Q: What is the target?

A: A bacterial helicase, or possibly one domain of it. The binder is a 67-residue miniprotein. All structures and binding effects here are model predictions, not experimental findings.

Q: These are the starting sequences.

Target: MGNIVYFDLETQKSAAEVGGWGNIDRMGVSVAVLYHSQKAEYEVYLEKDVDRLISDLRRADLVVGFNVLRFDYTVLAAYSVFDLSTVPTLDLMVSLEEKIKHRVGLDAVAEATCGVKKTASGMEAIQWWREGKQRQVVEYCCYDVKATRLVHEHGVRTGKVSFVSHKTFLKQSVAVDWASIGPVEHLTR

Binder: MIEAIRRAVAEVGDQYTVTAAENPELGHVFVFVRYDDPDTGETRYPVFDFALTLPDDEAVDEVLAAL

Here is the predicted structure of the unmutated complex.
């Protein structure tokens, strides 16, 4: 199996604080986390470490994340001229949106699929960062990376994931093709 | 688990700060070790994700191997 890397970052500022979603590149990195599947290791990056983060993303055989194509890579564009969209990437939110024709949040998918409950939001992480609560931001980001990994692994293993519809309040399943997306497909690890 | 890890890490050096965040609902604990790398000056922040049922000596061994 190739080196799949699970990725998430947290920002210093909200979209509102930078003047809207057209200014994502002004939001700034507070904490980023990678989980390296080949080593089974988490790695934490602060803003000063972003060059190393980008180097590690470029070396991955596949980056898996949730809304990373539209959001996280745009945040990182302030730090490097390298176009991260050229890195092989599976964005679970984009993949699910294509199949169900609307966006779903990581929390809805993770809870319904894996029983993973999120207790915080990206806005809370920004507030913790302002308060100097760096460890809480690291913990939150690690938790999001873990949730992303568990959802992806479930989808690869079973061919489907679940979410609870915001409109019907019923649990729904959606077929996914994530087993066919990757640097090297394996039946076992 | 956390106290066993703290004792073991303290025997390696005093530059390490060890903290943990348990998630009993998921049956896991994140262990965070922060230090400044003495050779490069970089802040290093290894993170470990252990099952709560993992024996203390196995968790200690994994943490020490990363230092």
């Amino acid at each position: 199996m190739g080196n799949i890397v699970y990725f998430d970052l947290e920002t210093q500022k909200s979209a509102a604080e930078v003047g809207g979603w057209g200014n994502i590149d002004r939001m700034g990195v507070s904490v980023a986390v990678l989980y390296h599947s080949q080593k089974a290791e988490y790695e934490v990056y602060l803003e000063k470490d972003v060059d190393r983060l980008i180097s590690d993303l470029r070396r991955a055989d596949l980056v898996v994340g949730f809304n990373v194509l539209r959001f996280d890579y745009t945040v990182l564009a302030a730090y490097s001229v390298f176009d991260l969209s050229t890195v092989p990437t599976l964005d679970l939110m984009v993949s699910l949106e294509e199949k169900i024709k609307h966006r779903v949040g990581l929390d809805a998918v993770a809870e319904a699929t894996c029983g993973v409950k999120k207790t915080a939001s990206g806005m809370e992480a920004i507030q913790w960062w302002r308060e100097g609560k760096q460890r809480q931001v690291v913990e939150y980001c690690c938790y999001d990376v873990k949730a992303t990994r568990l959802v992806h692994e479930h989808g690869v293993r079973t061919g489907k994931v679940s979410f609870v519809s915001h409109k019907t309040f019923l649990k729904q399943s959606v077929a996914v093709d994530w087993a066919s997306i990757g640097p090297v497909e394996h039946l076992t690890r | 688990m956390i106290e066993a890890i703290r004792r073991a890490v303290a025997e390696v050096g005093d530059q390490y700060t060890v903290t943990a965040a348990e998630n009993p609902e998921l049956g896991h604990v994140f262990v965070f070790v922060r230090y400044d790398d003495p050779d490069t000056g970089e802040t290093r922040y290894p993170v470990f994700d252990f099952a709560l049922t993992l024996p203390d000596d196995e968790a200690v061994d994994e943490v020490l191997a990363a230092l």

Where is the site?

A: Mainly along the target helix running through Arg135, Val138, Glu139, Cys142, Tyr143, Lys146 and Arg149, and the neighbouring strand carrying Tyr42 and Val44. Target Lys48, Asp49 and Arg52 lie on another helix, and Val116 in a loop.

Q: What would you expect the binder mutations p.Ala20Arg and p.Phe32Tyr to do to binding strength?

A: Probably weaken it. In the binder's strands, Ala20 only grazes target Arg135, while Phe32 rests against Arg135, Val138 and Glu139. The mutant has no reliable pose, so its contacts are unknown. Charge repulsion or a poorly accommodated hydroxyl could be responsible.

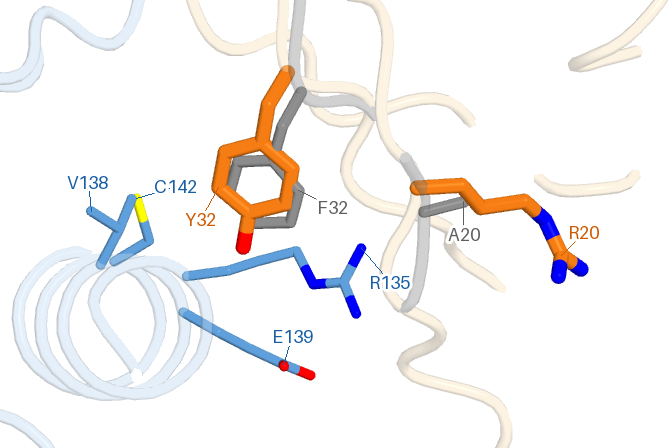
Binder p.Ala20Arg and p.Phe32Tyr by target Arg135, Val138, Glu139 and Cys142, with old side chains gray, new ones orange and target residues blue. In every panel, a dashed line is a polar contact in that particular model; the text counts only contacts that most of the models share.

Q: What does p.Val12Arg do to affinity?

A: It leaves predicted affinity about where it was. Neither side chain at this position in the binder's first helix keeps contact with the target. The starting design remains the incumbent, the best so far.

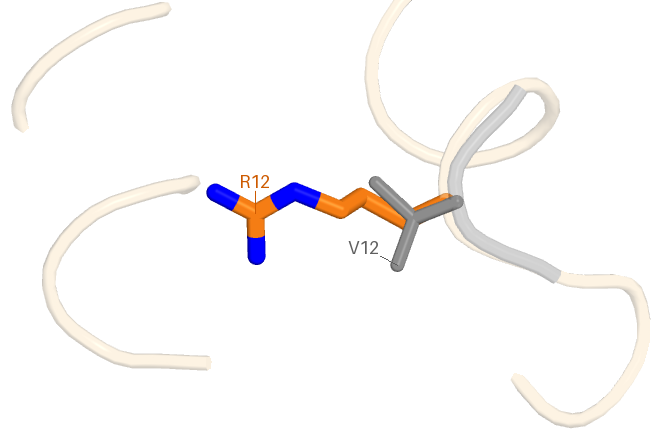
Binder p.Val12Arg, with no target residue near enough to draw.

Q: Good or bad for binding: p.Phe32Trp with p.Val47Ile?

A: Very bad, in the prediction. Binder Val47, on the fourth strand, sits against target Tyr42 and Cys142, near the patch Phe32 covers. Both replacements add bulk and may crowd this surface, but no dependable pose emerges to show it.

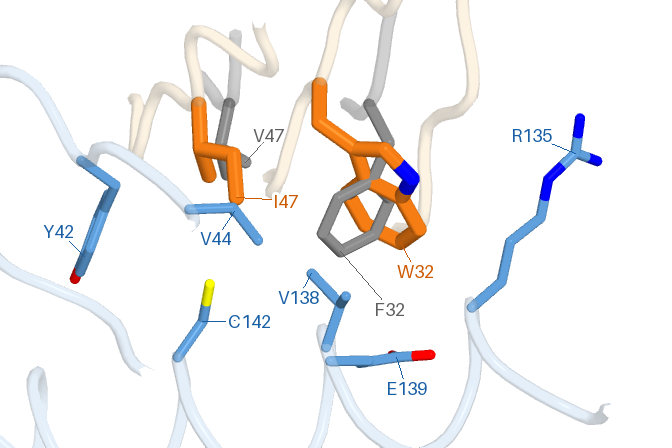
Binder p.Phe32Trp and p.Val47Ile among target Tyr42, Val44, Arg135, Val138, Glu139 and Cys142.

Q: How should p.Ala21Asn with p.Phe32Tyr affect binding?

A: It probably weakens it. On the binder's first strand, Asn21 keeps alanine's contact with target Glu139 and adds a hydrogen bond to it. However, Tyr32 holds Val138 and Glu139 without reaching Arg135, and binder Phe30 loses target Lys146. Every mutant replacing Phe32 has fared worse, though each carries another mutation.

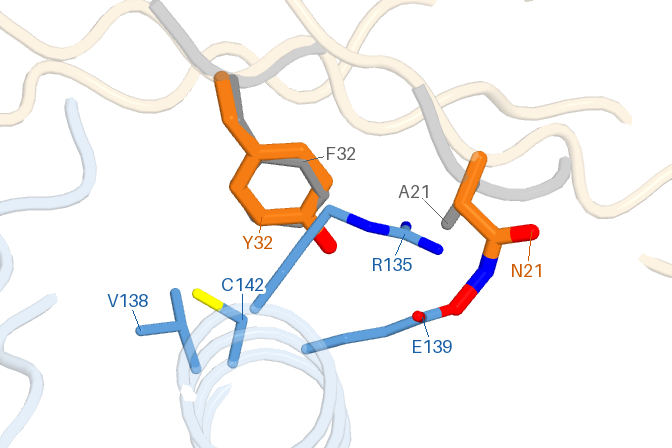
Binder p.Ala21Asn and p.Phe32Tyr beside target Arg135, Val138, Glu139 and Cys142.

Q: What do p.Glu25Val and p.Phe30Trp do to affinity?

A: Little, as modelled. Binder loop residue Glu25 only brushes target Lys117, and valine makes no lasting contact. On the second strand, Trp30 keeps phenylalanine's contacts with target Tyr42, Cys142, Tyr143 and Lys146 and adds Glu139. Binder Thr43 gains a backbone hydrogen bond to target Arg52, but binder Ala21 loses Glu139, and binder Val47 and Asp49 loosen from Tyr42. Gains and losses may cancel.

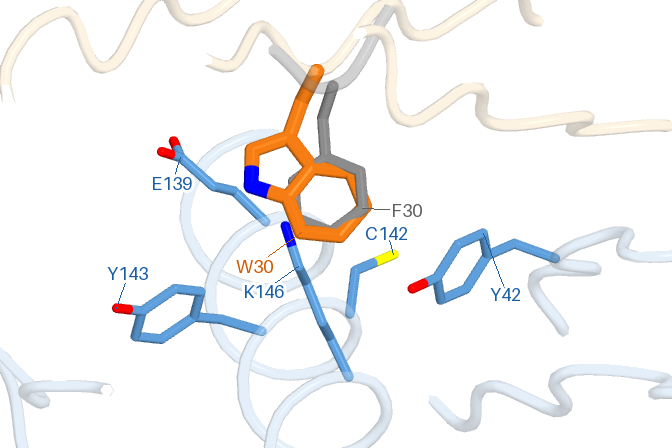
Binder p.Phe30Trp against target Tyr42, Glu139, Cys142, Tyr143 and Lys146.

Q: Good or bad: p.Leu26Glu with p.Asp49Glu?

A: Neither, by prediction. Binder loop position 26 trades packing on target Val116 for a salt bridge to Lys146. On the fourth strand, Glu49 preserves aspartate's hydrogen bond to target Tyr42 and salt bridges to Lys146 and Arg149. The longer acid apparently does much the same job.

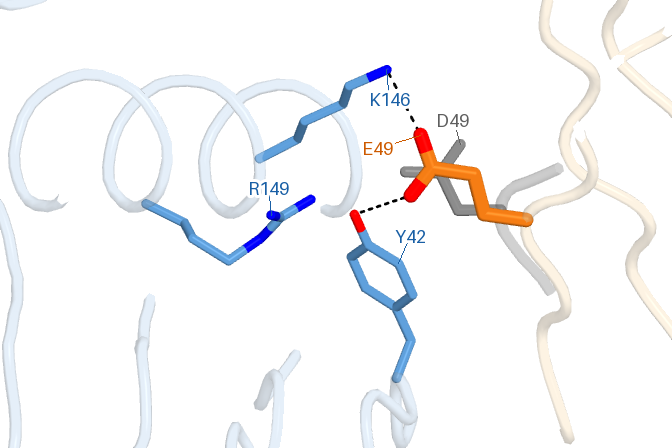
Binder p.Asp49Glu facing target Tyr42, Lys146 and Arg149.

Q: What would you expect from p.Glu25Gln with p.Asp49Thr?

A: Probably much weaker binding, and the pose becomes uncertain. Both mutations remove a negative charge. Binder Glu25 hardly engages the target, so the likelier cause is threonine's inability to form salt bridges with target Lys146 and Arg149.

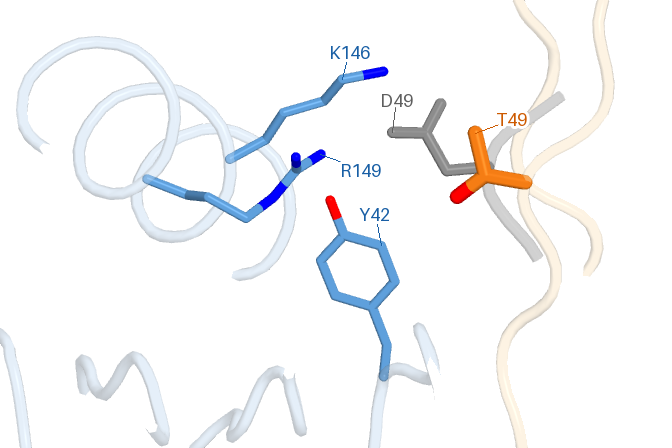
Binder p.Asp49Thr near target Tyr42, Lys146 and Arg149.

Q: What do p.Asn23Ser and p.Val47Ile do to affinity?

A: They reduce predicted affinity and leave no trustworthy pose. Binder loop residue Asn23 hydrogen-bonds to target Tyr143, which the shorter serine might not reach. Isoleucine may fit poorly against target Tyr42 and Cys142. It appears again in a losing mutant, but never alone.

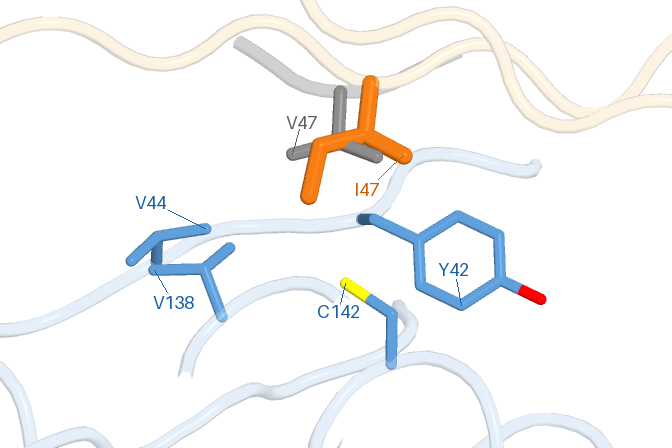
Binder p.Val47Ile beside target Tyr42, Val44, Val138 and Cys142.

Q: Good or bad: p.Leu26Gln?

A: Neither, as computed. Leucine's contact with target Val116 gives way to a hydrogen bond with the backbone of Gly115, while binder Asp49 loses its hydrogen bond to target Tyr42. This loop position seems tolerant, and the starting design is still the incumbent.

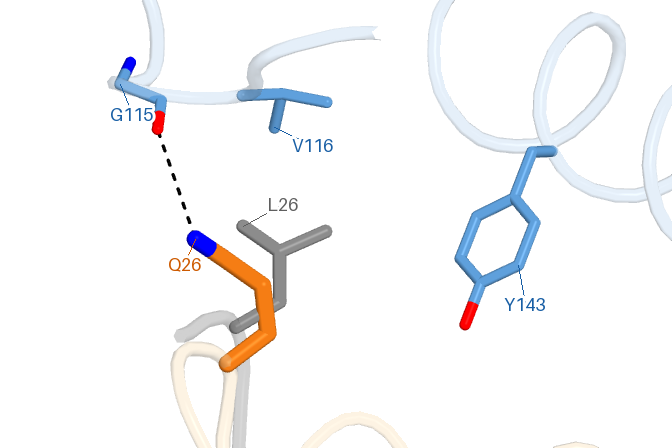
Binder p.Leu26Gln near target Gly115, Val116 and Tyr143.

Q: How should p.Arg6Lys with p.Glu62Ala affect binding?

A: It probably strengthens it, and this mutant becomes the incumbent. Both positions lie in binder helices and make no steady target contact before or after. Elsewhere, hydrogen bonds form from binder Arg34 to target Gln134, from the Thr43 backbone to target Arg52, and between the backbones of binder Tyr45 and target Val44. The Asp49 bond to target Tyr42 goes. The contacts do not explain how these distant mutations act.

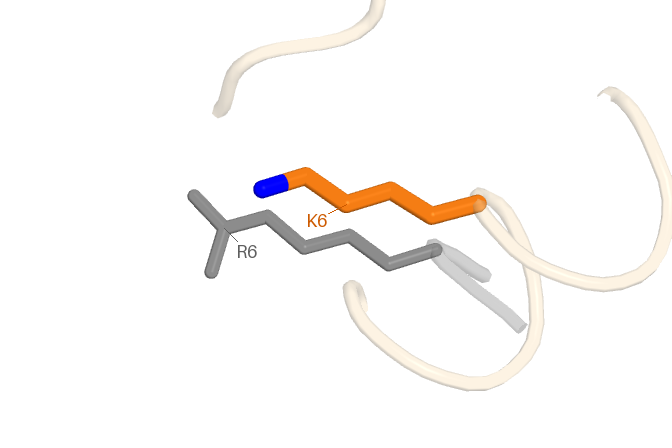
Binder p.Arg6Lys, with no target residue close enough to show.

Q: What do p.Thr19Val and p.Ala51Arg do to the new incumbent's affinity?

A: They sharply reduce it in the model. Binder Thr19, on the first strand, hydrogen-bonds to target Arg135; valine lacks the hydroxyl and merely leans against it. Binder Phe32 also loses Arg135, and the new Arg34 and Thr43 hydrogen bonds vanish. Position 51, on the fourth strand, makes no lasting contact either way, but could contribute indirectly.

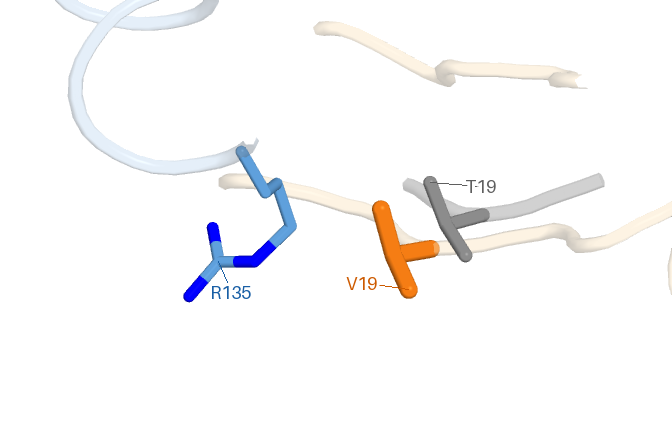
Binder p.Thr19Val next to target Arg135.

Q: Good or bad: p.Leu26Pro with p.Arg34Gln?

A: Very good, by prediction, so both carry forward. Binder Leu26, by now against target Tyr143, becomes a proline without steady contact. On the second strand, Arg34's hydrogen bond to target Gln134 gives way to a glutamine that skims Arg135.

The pose shifts: binder Asn23 hydrogen-bonds to target Lys146, and Pro24 settles on Val116. Binder Phe30 loses Tyr143, Phe32 loses Arg135, and Glu42 loses its salt bridge to target Arg52. Proline may stiffen the loop helpfully, and glutamine may ease repulsion near Arg135, but their effects cannot be separated.

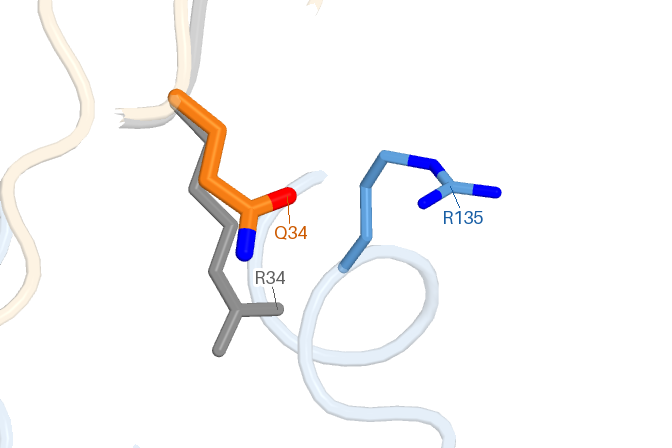
Binder p.Arg34Gln near target Arg135, with the old binder laid onto the new pose.

Q: What would you expect p.Glu42Leu to do?

A: Probably strengthen binding, making this the incumbent. In the shifted pose, binder Glu42 on the third strand lies against target Lys48 but close to the target's negative Asp49. Leucine keeps the Lys48 contact and presumably relieves that repulsion. Binder Glu25 also gains target Leu150, and Tyr45 gains Arg135.

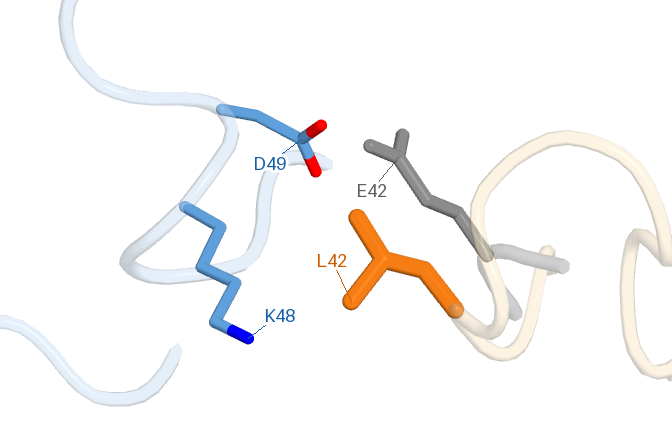
Binder p.Glu42Leu beside target Lys48 and Asp49.

Q: What does p.His28Tyr do to affinity?

A: It leaves predicted affinity essentially alone, and the incumbent stays. Binder His28, on the second strand, originally hydrogen-bonds to target Lys146 but now only grazes it, as does tyrosine.

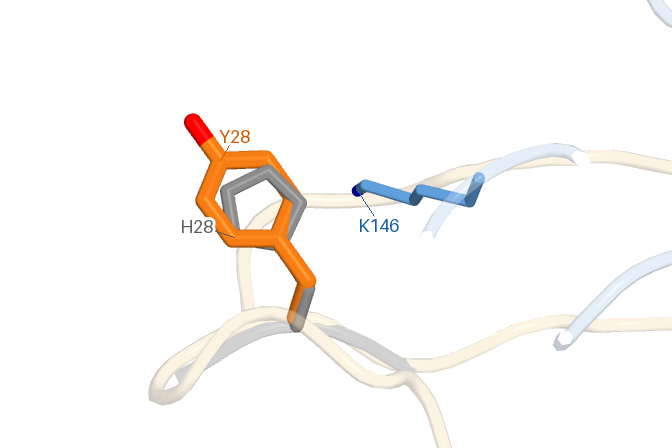
Binder p.His28Tyr near target Lys146.

Q: Good or bad: p.Asp49Tyr?

A: Very bad, as modelled. The binder's tyrosine still lies against target Tyr42 and Lys146 and hydrogen-bonds to Arg149, but the salt bridges and the hydrogen bond to Tyr42 disappear. Binder Pro24 also leaves target Val116 and Leu150, and a new Thr19 hydrogen bond to Glu139 does not compensate. Alongside the glutamate and threonine mutants, this suggests that negative charge matters here.

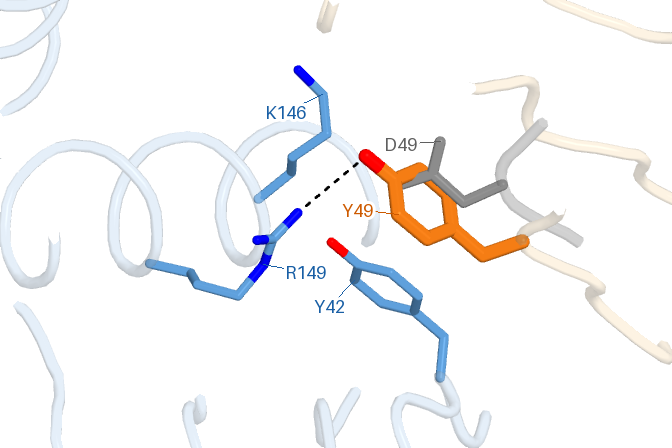
Binder p.Asp49Tyr against target Tyr42, Lys146 and Arg149.

Q: Which design is best overall?

A: The one carrying p.Arg6Lys, p.Leu26Pro, p.Arg34Gln, p.Glu42Leu and p.Glu62Ala. It is predicted to bind far better than the start, with a confidently modelled interface.

Its sequence: MIEAIKRAVAEVGDQYTVTAAENPEPGHVFVFVQYDDPDTGLTRYPVFDFALTLPDDEAVDAVLAAL

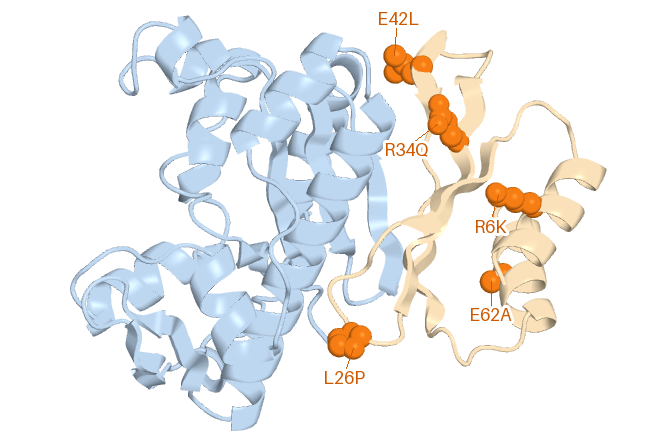
The final complex, target pale blue and binder pale orange, with side chains that differ from the start as orange spheres.

Q: What does this target want from a binder?

A: The predictions favor an acid at binder position 49, facing target Lys146 and Arg149. They favor a hydrophobic centre of Phe30, Phe32 and Val47 over target Tyr42, Val138 and Cys142, flanked by binder Tyr45 on target Val44. In the final pose, the binder's Asn23, Pro24 and Glu25 gather around target Lys146, with Pro24 also covering Val116 and Leu150. Pro26 with Gln34 is favored as a pair, as is an uncharged leucine at 42 against target Lys48.

Avoid neutralizing binder position 49 or placing an acid beside the target's Asp49. On the less certain evidence of paired mutations, also avoid enlarging binder Phe32 or Val47, shortening Asn23, or removing Thr19's hydroxyl.